# Aromatic and charged contacts on the DUF3127 strand face

A pair of tryptophans gives this binding site its character: two broad, flat side chains on neighbouring strands, flanked by charged residues and tyrosines. They belong to a DUF3127 domain-containing protein from Bacteroidota, and the binder set against them is a 66-residue helical minibinder. All structures and all changes in binding described here are computed predictions; none has been checked by measurement.

Target sequence: MSFEVKGKLIFIGEVQTGQGRNGEWRKREFVIETQDTYPKQICFLLWNDKVELLDSCELNDIVQVRFQLASREYNGRWYTDATAYALQRRSMQEQDYVPATEQDDFPAGAAFTDDSEEELPF

Starting design: SDLAIIRAALESGEFANEEVFEAMRRLFDALEHDGLLPSETGFSEDELGELFMEYMRFENYYYNNQ

Here is the predicted structure of the unmutated complex.
Amino acid sequence: MSFEVKGKLIFIGEVQTGQGRNGEWRKREFVIETQDTYPKQICFLLWNDKVELLDSCELNDIVQVRFQLASREYNGRWYTDATAYALQRRSMQEQDYVPATEQDDFPAGAAFTDDSEEELPF
Amino acid sequence: SDLAIIRAALESGEFANEEVFEAMRRLFDALEHDGLLPSETGFSEDELGELFMEYMRFENYYYNNQ
């Protein structure tokens, strides 16, 4: 079962590593704050190569997170694991959606790109 | 012992190997099924909650990657 939510990155954790049952693992936490009338903070966990999804992100970026949820009870309390597996930055420019074959940097420095908002004759 | 292994992992933050994971599995199995009392573990309620969260995260990880 898969879920999606959008929010502002307010915390990017350090990558942690270790050796486990299936060899080396990497994990990384991050927190978003939702952008509605009553914002909520949601902590997610990334595993292994997915920790790299945050490498192109900065605090205050708007991101869309795809994740799974699972909970278990212990001692009368319910603990929820929210594990993300995809992260898409939804900043105003969308500069990270670049086909791998070729895109100049989003020319924040050069042209302002074909940004839909900036195309005023448009 | 399992408790000493787990205590060391909690204090160092290094849940780095299968031995620690299996010790936590046995701990929570005993707490849930074999009548071990939390007071007998030497961990506070908050520490047990933190341990359970880490245990659950790794169990989910291992299950989803088997």

The tryptophans are the target's Trp25 and Trp47. In the starting model, the binder's Phe58 and Tyr61, both on helix 3, pack against them. Helix 3 also runs past the target's Arg72, Tyr74, Tyr79 and Asp81, while helix 2 approaches Arg21. The starting design is the first reference; any mutant predicted to bind better takes its place.

## Tyr74 and the tryptophan pair

The first mutant combines Ala8→Glu + Phe52→Tyr. Ala8, on helix 1, has no steady contact with the target, whereas Phe52, on helix 3, packs on the target's Arg72, Glu73, Tyr74 and Tyr79. The result is a predicted loss, and the reference stays. The model no longer places the binder dependably, so the new contacts cannot be read. One possible reason is that tyrosine's added hydroxyl suits this largely aromatic contact less well, but the two mutations are not separated.

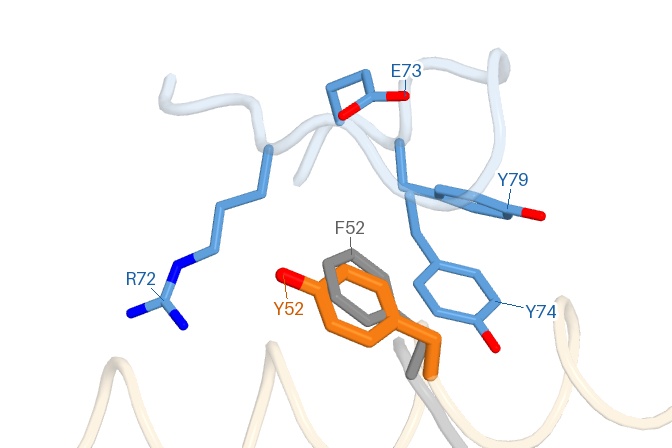
Phe52→Tyr, with the old side chain in gray, the new one in orange and the target's Arg72, Glu73, Tyr74 and Tyr79 in blue. The close-ups each come from a single predicted structure, whose polar contacts are dashed; the text goes by what most predictions agree on, which may be fewer bonds.

The second mutant carries Ala16→Met + Leu48→Met. Ala16 sits in the loop before helix 2 and shares a backbone-to-backbone hydrogen bond with the target's Gln19; Leu48, on helix 3, only grazes Tyr74. Again there is a predicted loss against the unchanged reference. No reliable placement emerges, and the earlier contacts do not say which methionine matters.

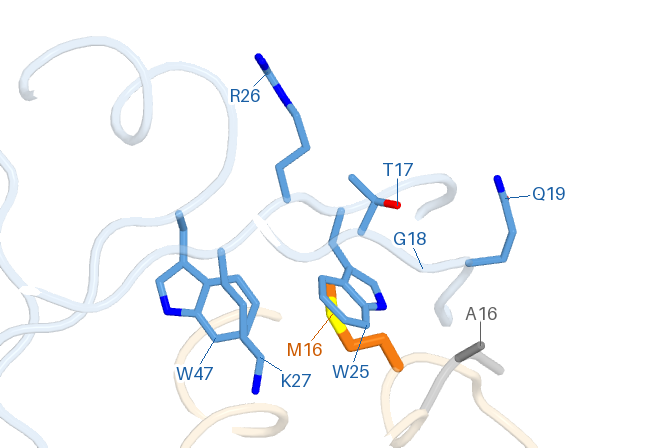
Ala16→Met, laid onto the earlier design's pose, near the target's Gln19, Trp25 and Trp47.

Leu48→Val comes next, alone. The leucine it replaces has that same light contact with Tyr74. This mutant, too, shows a predicted loss, and the starting design remains the reference. The modelled position is uncertain; valine's smaller side chain may simply offer Tyr74 less surface.

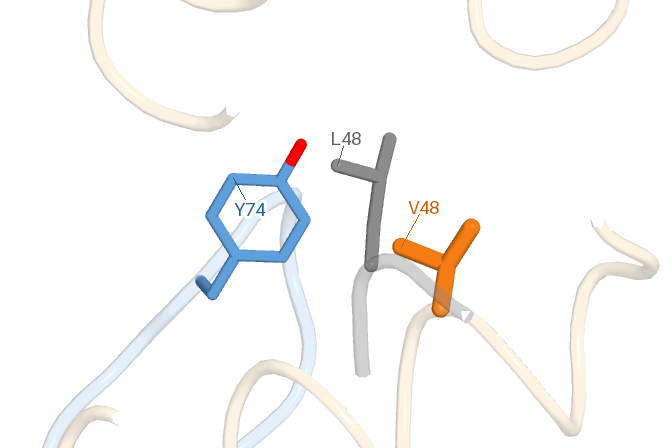
Leu48→Val beside the target's Tyr74.

Another mutant joins Glu18→Pro + Phe58→Leu. Glu18 lies at the start of helix 2 against the target's Arg21, and Phe58 packs on Trp25 and Trp47. The prediction is a loss, so the reference is kept. The complex is not confidently placed. Leucine is greasy but lacks the aromatic ring that phenylalanine offers the tryptophans, a plausible cause that the accompanying proline leaves unproven.

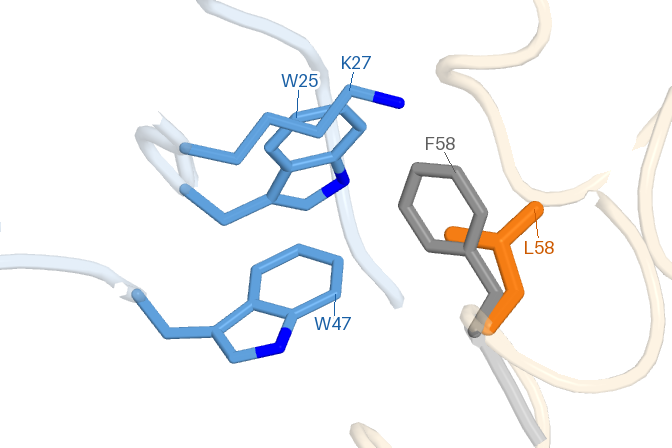
Phe58→Leu near the target's Trp25, Lys27 and Trp47.

## Helix 3 along Arg72, Tyr79 and Asp81

Asn17→Phe + Met56→Tyr alters both helices. Asn17, on helix 2, makes a backbone-to-backbone hydrogen bond with Gln19; Met56, on helix 3, packs on Arg72, Tyr79, Thr80 and Asp81. This pair brings a predicted gain and becomes the new reference. Tyr56 now packs on Ala70, Ser71, Arg72 and Asp81, and its side chain hydrogen-bonds to the backbone of Ser71. Phe17 finds no steady contact. Tyrosine's mix of ring and hydroxyl probably suits this partly polar strand, though the pair does not isolate its effect.

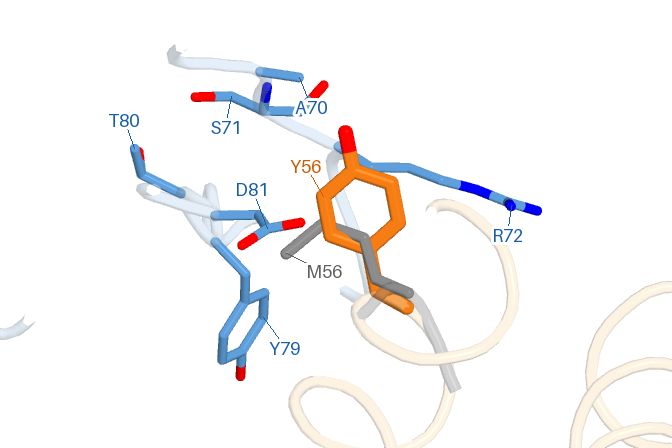
Met56→Tyr among the target's Ala70, Ser71, Arg72, Tyr79, Thr80 and Asp81.

Against this new reference, the next mutant makes Gly49→Ala on helix 3, where the glycine just brushes the target's Tyr79. It gives a predicted loss and is not carried forward. Ala49 actually packs more fully on Tyr79, so the contacts do not explain the result.

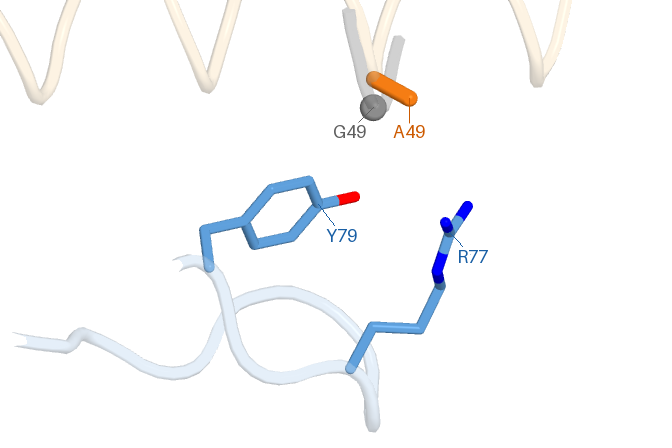
Gly49→Ala beside the target's Arg77 and Tyr79.

Met53→Arg + Asn60→Glu follows. In the reference, Met53 packs on Tyr79 and Asp81, and Asn60 hydrogen-bonds to Asp81. The predicted loss is large, and the reference holds. No trustworthy pose remains from which to read contacts. Glutamate would put a negative charge near the negative Asp81, a likely penalty, but the arginine changes at the same time.

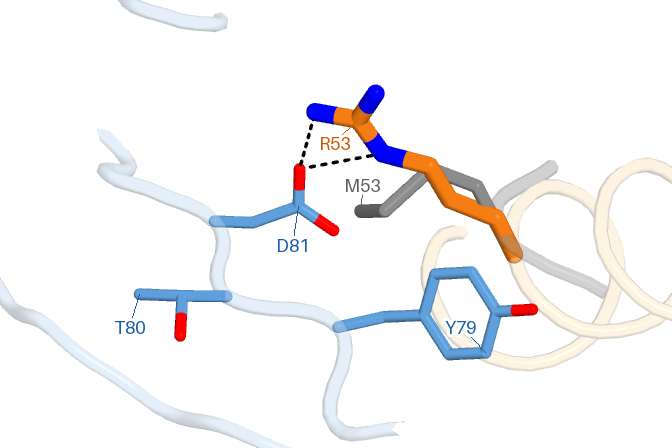
Met53→Arg near the target's Tyr79, Thr80 and Asp81.

## Trp47, the Arg21 loop and Tyr74

Glu45→Gln + Tyr61→His touches two parts of helix 3. Glu45 barely reaches the target's Asn75, while Tyr61 packs on Trp25, Trp47 and Asn48 and also hydrogen-bonds to Asn48. A large predicted loss follows, leaving the reference in place. The new side chains have no dependable position. Histidine's smaller, more polar ring may serve the tryptophans less well than tyrosine, although the pair cannot prove it.

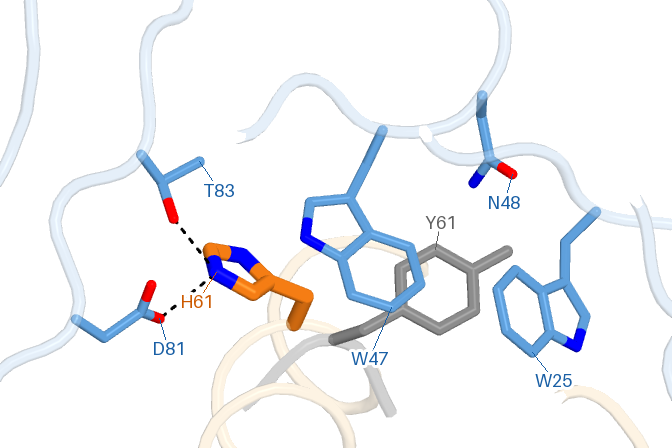
Tyr61→His near the target's Trp25, Trp47, Asn48, Asp81 and Thr83.

In Glu18→Tyr + Asp46→Gly, the first mutation replaces a helix 2 residue that packs on the target's Gly20 and Arg21 and shares a backbone-to-backbone hydrogen bond with Gln19. Asp46, on helix 3, grazes Arg77. Predicted binding is essentially unchanged, and the reference stays. Tyr18 keeps all of Glu18's listed contacts, while the nearby salt bridge from the binder's Glu22 to Arg21 disappears. Because those contacts survive mainly through the backbone and simple packing, the swap may cost little.

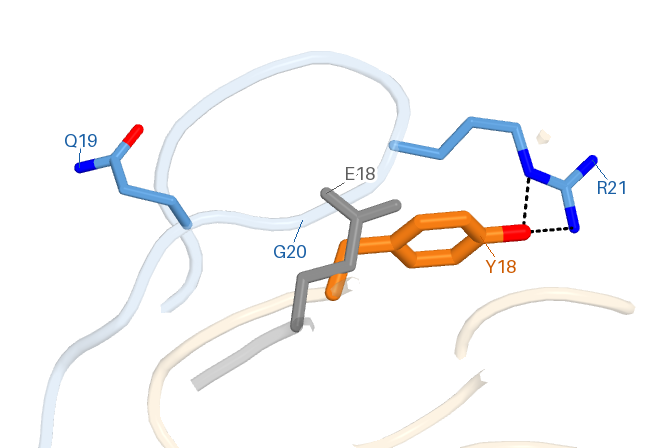
Glu18→Tyr at the target's Gln19, Gly20 and Arg21.

Leu31→Ala is a single change on helix 2, where the leucine only skims Tyr74. It yields a predicted gain, and the reference now includes Ala31. The alanine touches Tyr74 just as lightly. Elsewhere, the binder's Pro38 comes to pack on Asn75, but Ala16 loses a backbone hydrogen bond to Trp25 and Arg25 moves near the like-charged Arg21. A smaller side chain may let the helix settle better; the mixed contacts do not settle the question.

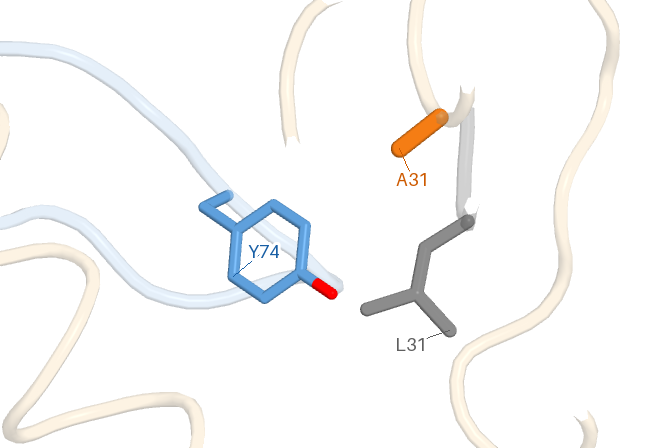
Leu31→Ala beside the target's Tyr74.

## Lys27, Glu29 and the neighbouring strands

Phe28→Ser + Arg57→Asn removes an aromatic side chain from helix 2 and a positive charge from helix 3. Phe28 packs on Tyr74; Arg57 forms a salt bridge with the target's Glu29 and packs on Leu45. The mutant suffers a large predicted loss, and the reference is retained. Its placement is unreliable. Asparagine has no charge with which to pair with Glu29, one probable contribution among two simultaneous changes.

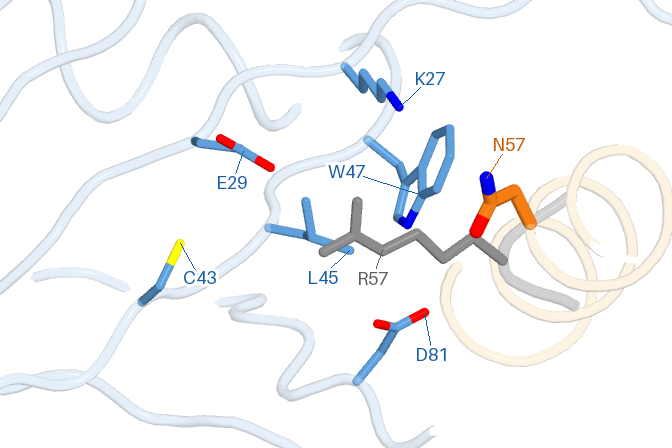
Arg57→Asn among the target's Lys27, Glu29, Leu45, Trp47 and Asp81.

Ala16→Glu + Glu54→Ala is the next combination. Ala16 now barely touches Gln19, and Glu54, on helix 3, makes a salt bridge with the target's Lys27. The outcome is a predicted gain, and both mutations enter the reference. Neither new residue has a steady contact of its own, and the Lys27 salt bridge is gone. Around them, Phe17 packs on Gly20, Leu48 packs on Tyr74, and Glu18's side chain hydrogen-bonds to the backbone of Arg21, replacing its backbone bond with Gln19. Arg25 also leaves Arg21. These shifts may outweigh the lost bridge, but which mutation prompts them is unknown.

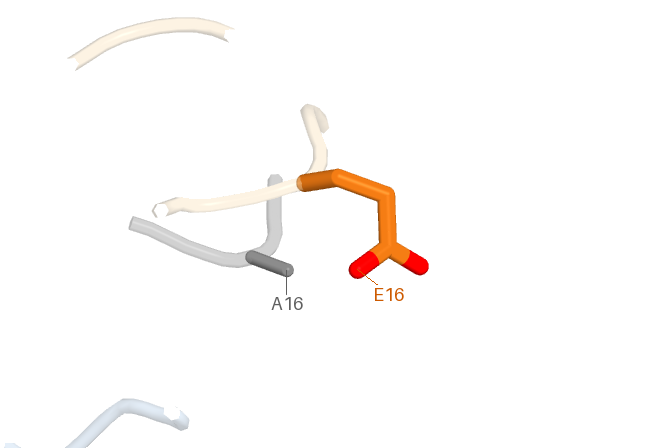
Ala16→Glu, with no target residue close enough to be drawn.

Leu48→Trp + Tyr56→Lys replaces two helix 3 residues: Leu48, now packed on Tyr74, and Tyr56, with its packing on Ala70, Ser71, Arg72 and Asp81 and its hydrogen bond to the Ser71 backbone. The predicted loss is large; the reference does not change. No confident arrangement results. Lysine lacks tyrosine's ring and brings a positive charge close to Arg72, a reasonable partial explanation, with the tryptophan's share unresolved.

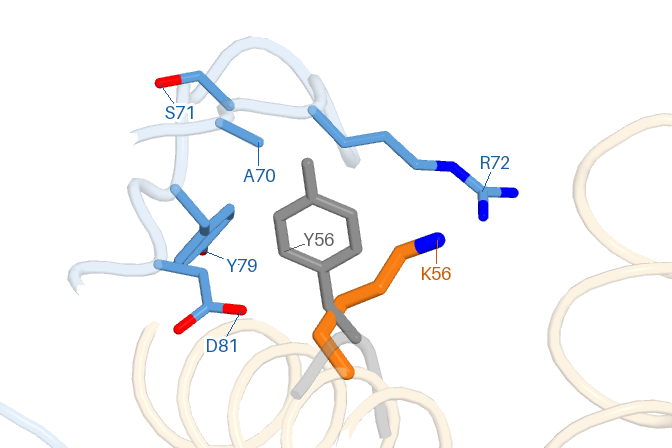
Tyr56→Lys, laid onto the earlier design's pose, near the target's Ala70, Ser71, Arg72, Tyr79 and Asp81.

Phe17→Asp + Arg57→Ser revisits two positions. Phe17 packs on Gln19, Gly20 and Trp25, and Arg57 still pairs with Glu29 and packs on Leu45. This mutant also shows a large predicted loss and is set aside. Asp17 merely grazes Gln19, and Ser57 lightly touches Leu45, Trp47 and Asp81. Glu16 gains packing on Trp25 and Phe52 on Glu73, yet Glu18 loses its bond to the Arg21 backbone and Phe58 its packing on Lys27. The missing aromatic surface and positive charge probably both hurt, in unknown proportion.

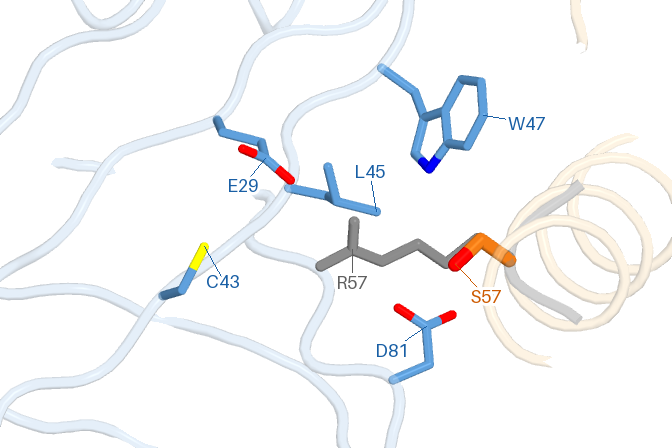
Arg57→Ser near the target's Glu29, Cys43, Leu45, Trp47 and Asp81.

## Helix 3 and the Phe15 loop

Glu50→Lys is a lone charge reversal on helix 3, at a residue with no steady target contact. It produces a large predicted gain and becomes the reference. Lys50 lightly touches the target's Glu117 and Leu120. Nearby, the binder's Phe15 now packs on Pro121 and Phe122, and Phe17 reaches Phe122 while giving up Gly20. A positive charge facing Glu117, where a negative one stood, likely helps the target's C-terminal segment lie against the binder.

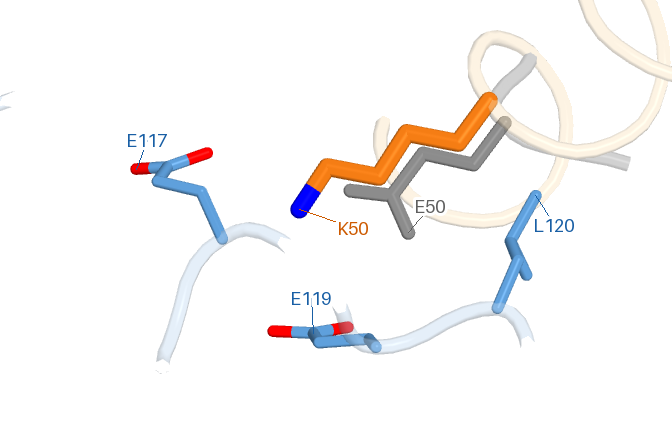
Glu50→Lys near the target's Glu117, Glu119 and Leu120.

Phe15→Leu + Phe28→Ile trims two aromatic residues. Phe15, in the loop before helix 2, packs on Pro121 and Phe122; Phe28 packs on Tyr74. Here the predicted loss is large, and the reference stands. Leu15 has no steady contact, and Ile28 only brushes Arg72 and Tyr74. Packing on Phe122 by the binder's Leu10 and Phe17 also vanishes. Loss of aromatic surface fits both sites, but their effects remain combined.

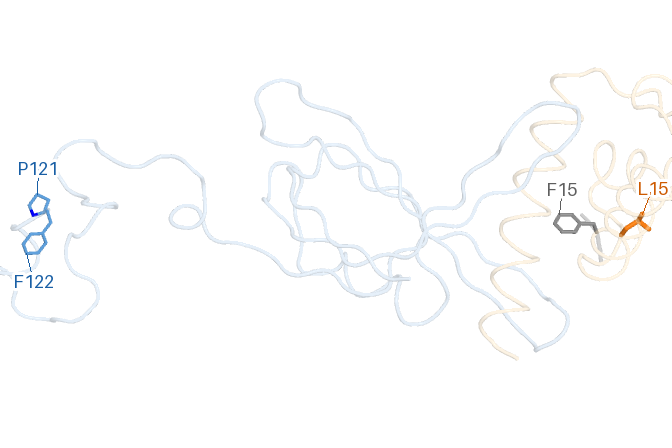
Phe15→Leu near the target's Pro121 and Phe122.

## The final design

The Glu50→Lys mutant is the overall best, with a large predicted gain over the starting design. It carries Ala16→Glu, Asn17→Phe, Leu31→Ala, Glu50→Lys, Glu54→Ala and Met56→Tyr.

Final design: SDLAIIRAALESGEFEFEEVFEAMRRLFDAAEHDGLLPSETGFSEDELGKLFMAYYRFENYYYNNQ

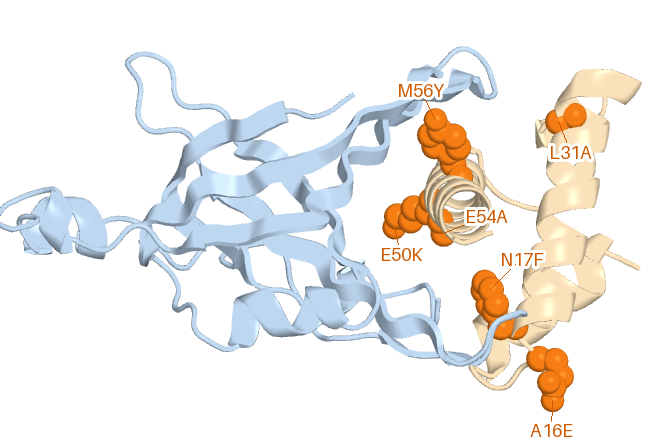
The whole final complex, with the target in pale blue, the binder in pale orange and the side chains that differ from the start as orange spheres.

## What this target wants from a binder

The predictions favor aromatic side chains at the core of the interface: Phe58 and Tyr61 against Trp25 and Trp47, Phe28 and Phe52 against Tyr74, and Phe15 and Phe17 against Phe122. Every replacement tried for these phenylalanines and for Tyr61 falls in a losing mutant, though always alongside another mutation. Position 56 favors tyrosine, which combines packing with a hydrogen bond to the Ser71 backbone.

Charge needs matching to its neighbours. Lysine at 50, facing Glu117, has the clearest support, since it was tested alone. Arginine at 57 pairs with Glu29, and both uncharged substitutes appear in mutants with large predicted losses. By contrast, the salt bridge from Glu54 to Lys27 seems dispensable, at least when Ala16→Glu accompanies its removal.

Size matters too. Leucine suits position 48 better than valine, and glycine suits 49 better than alanine; alanine is favored at 31. Met53 and Asn60 are best left in place near Asp81, although their replacements were tested only together. The main things to avoid are trimming the aromatic core, discarding the charge at Arg57 and placing a negative charge at position 50.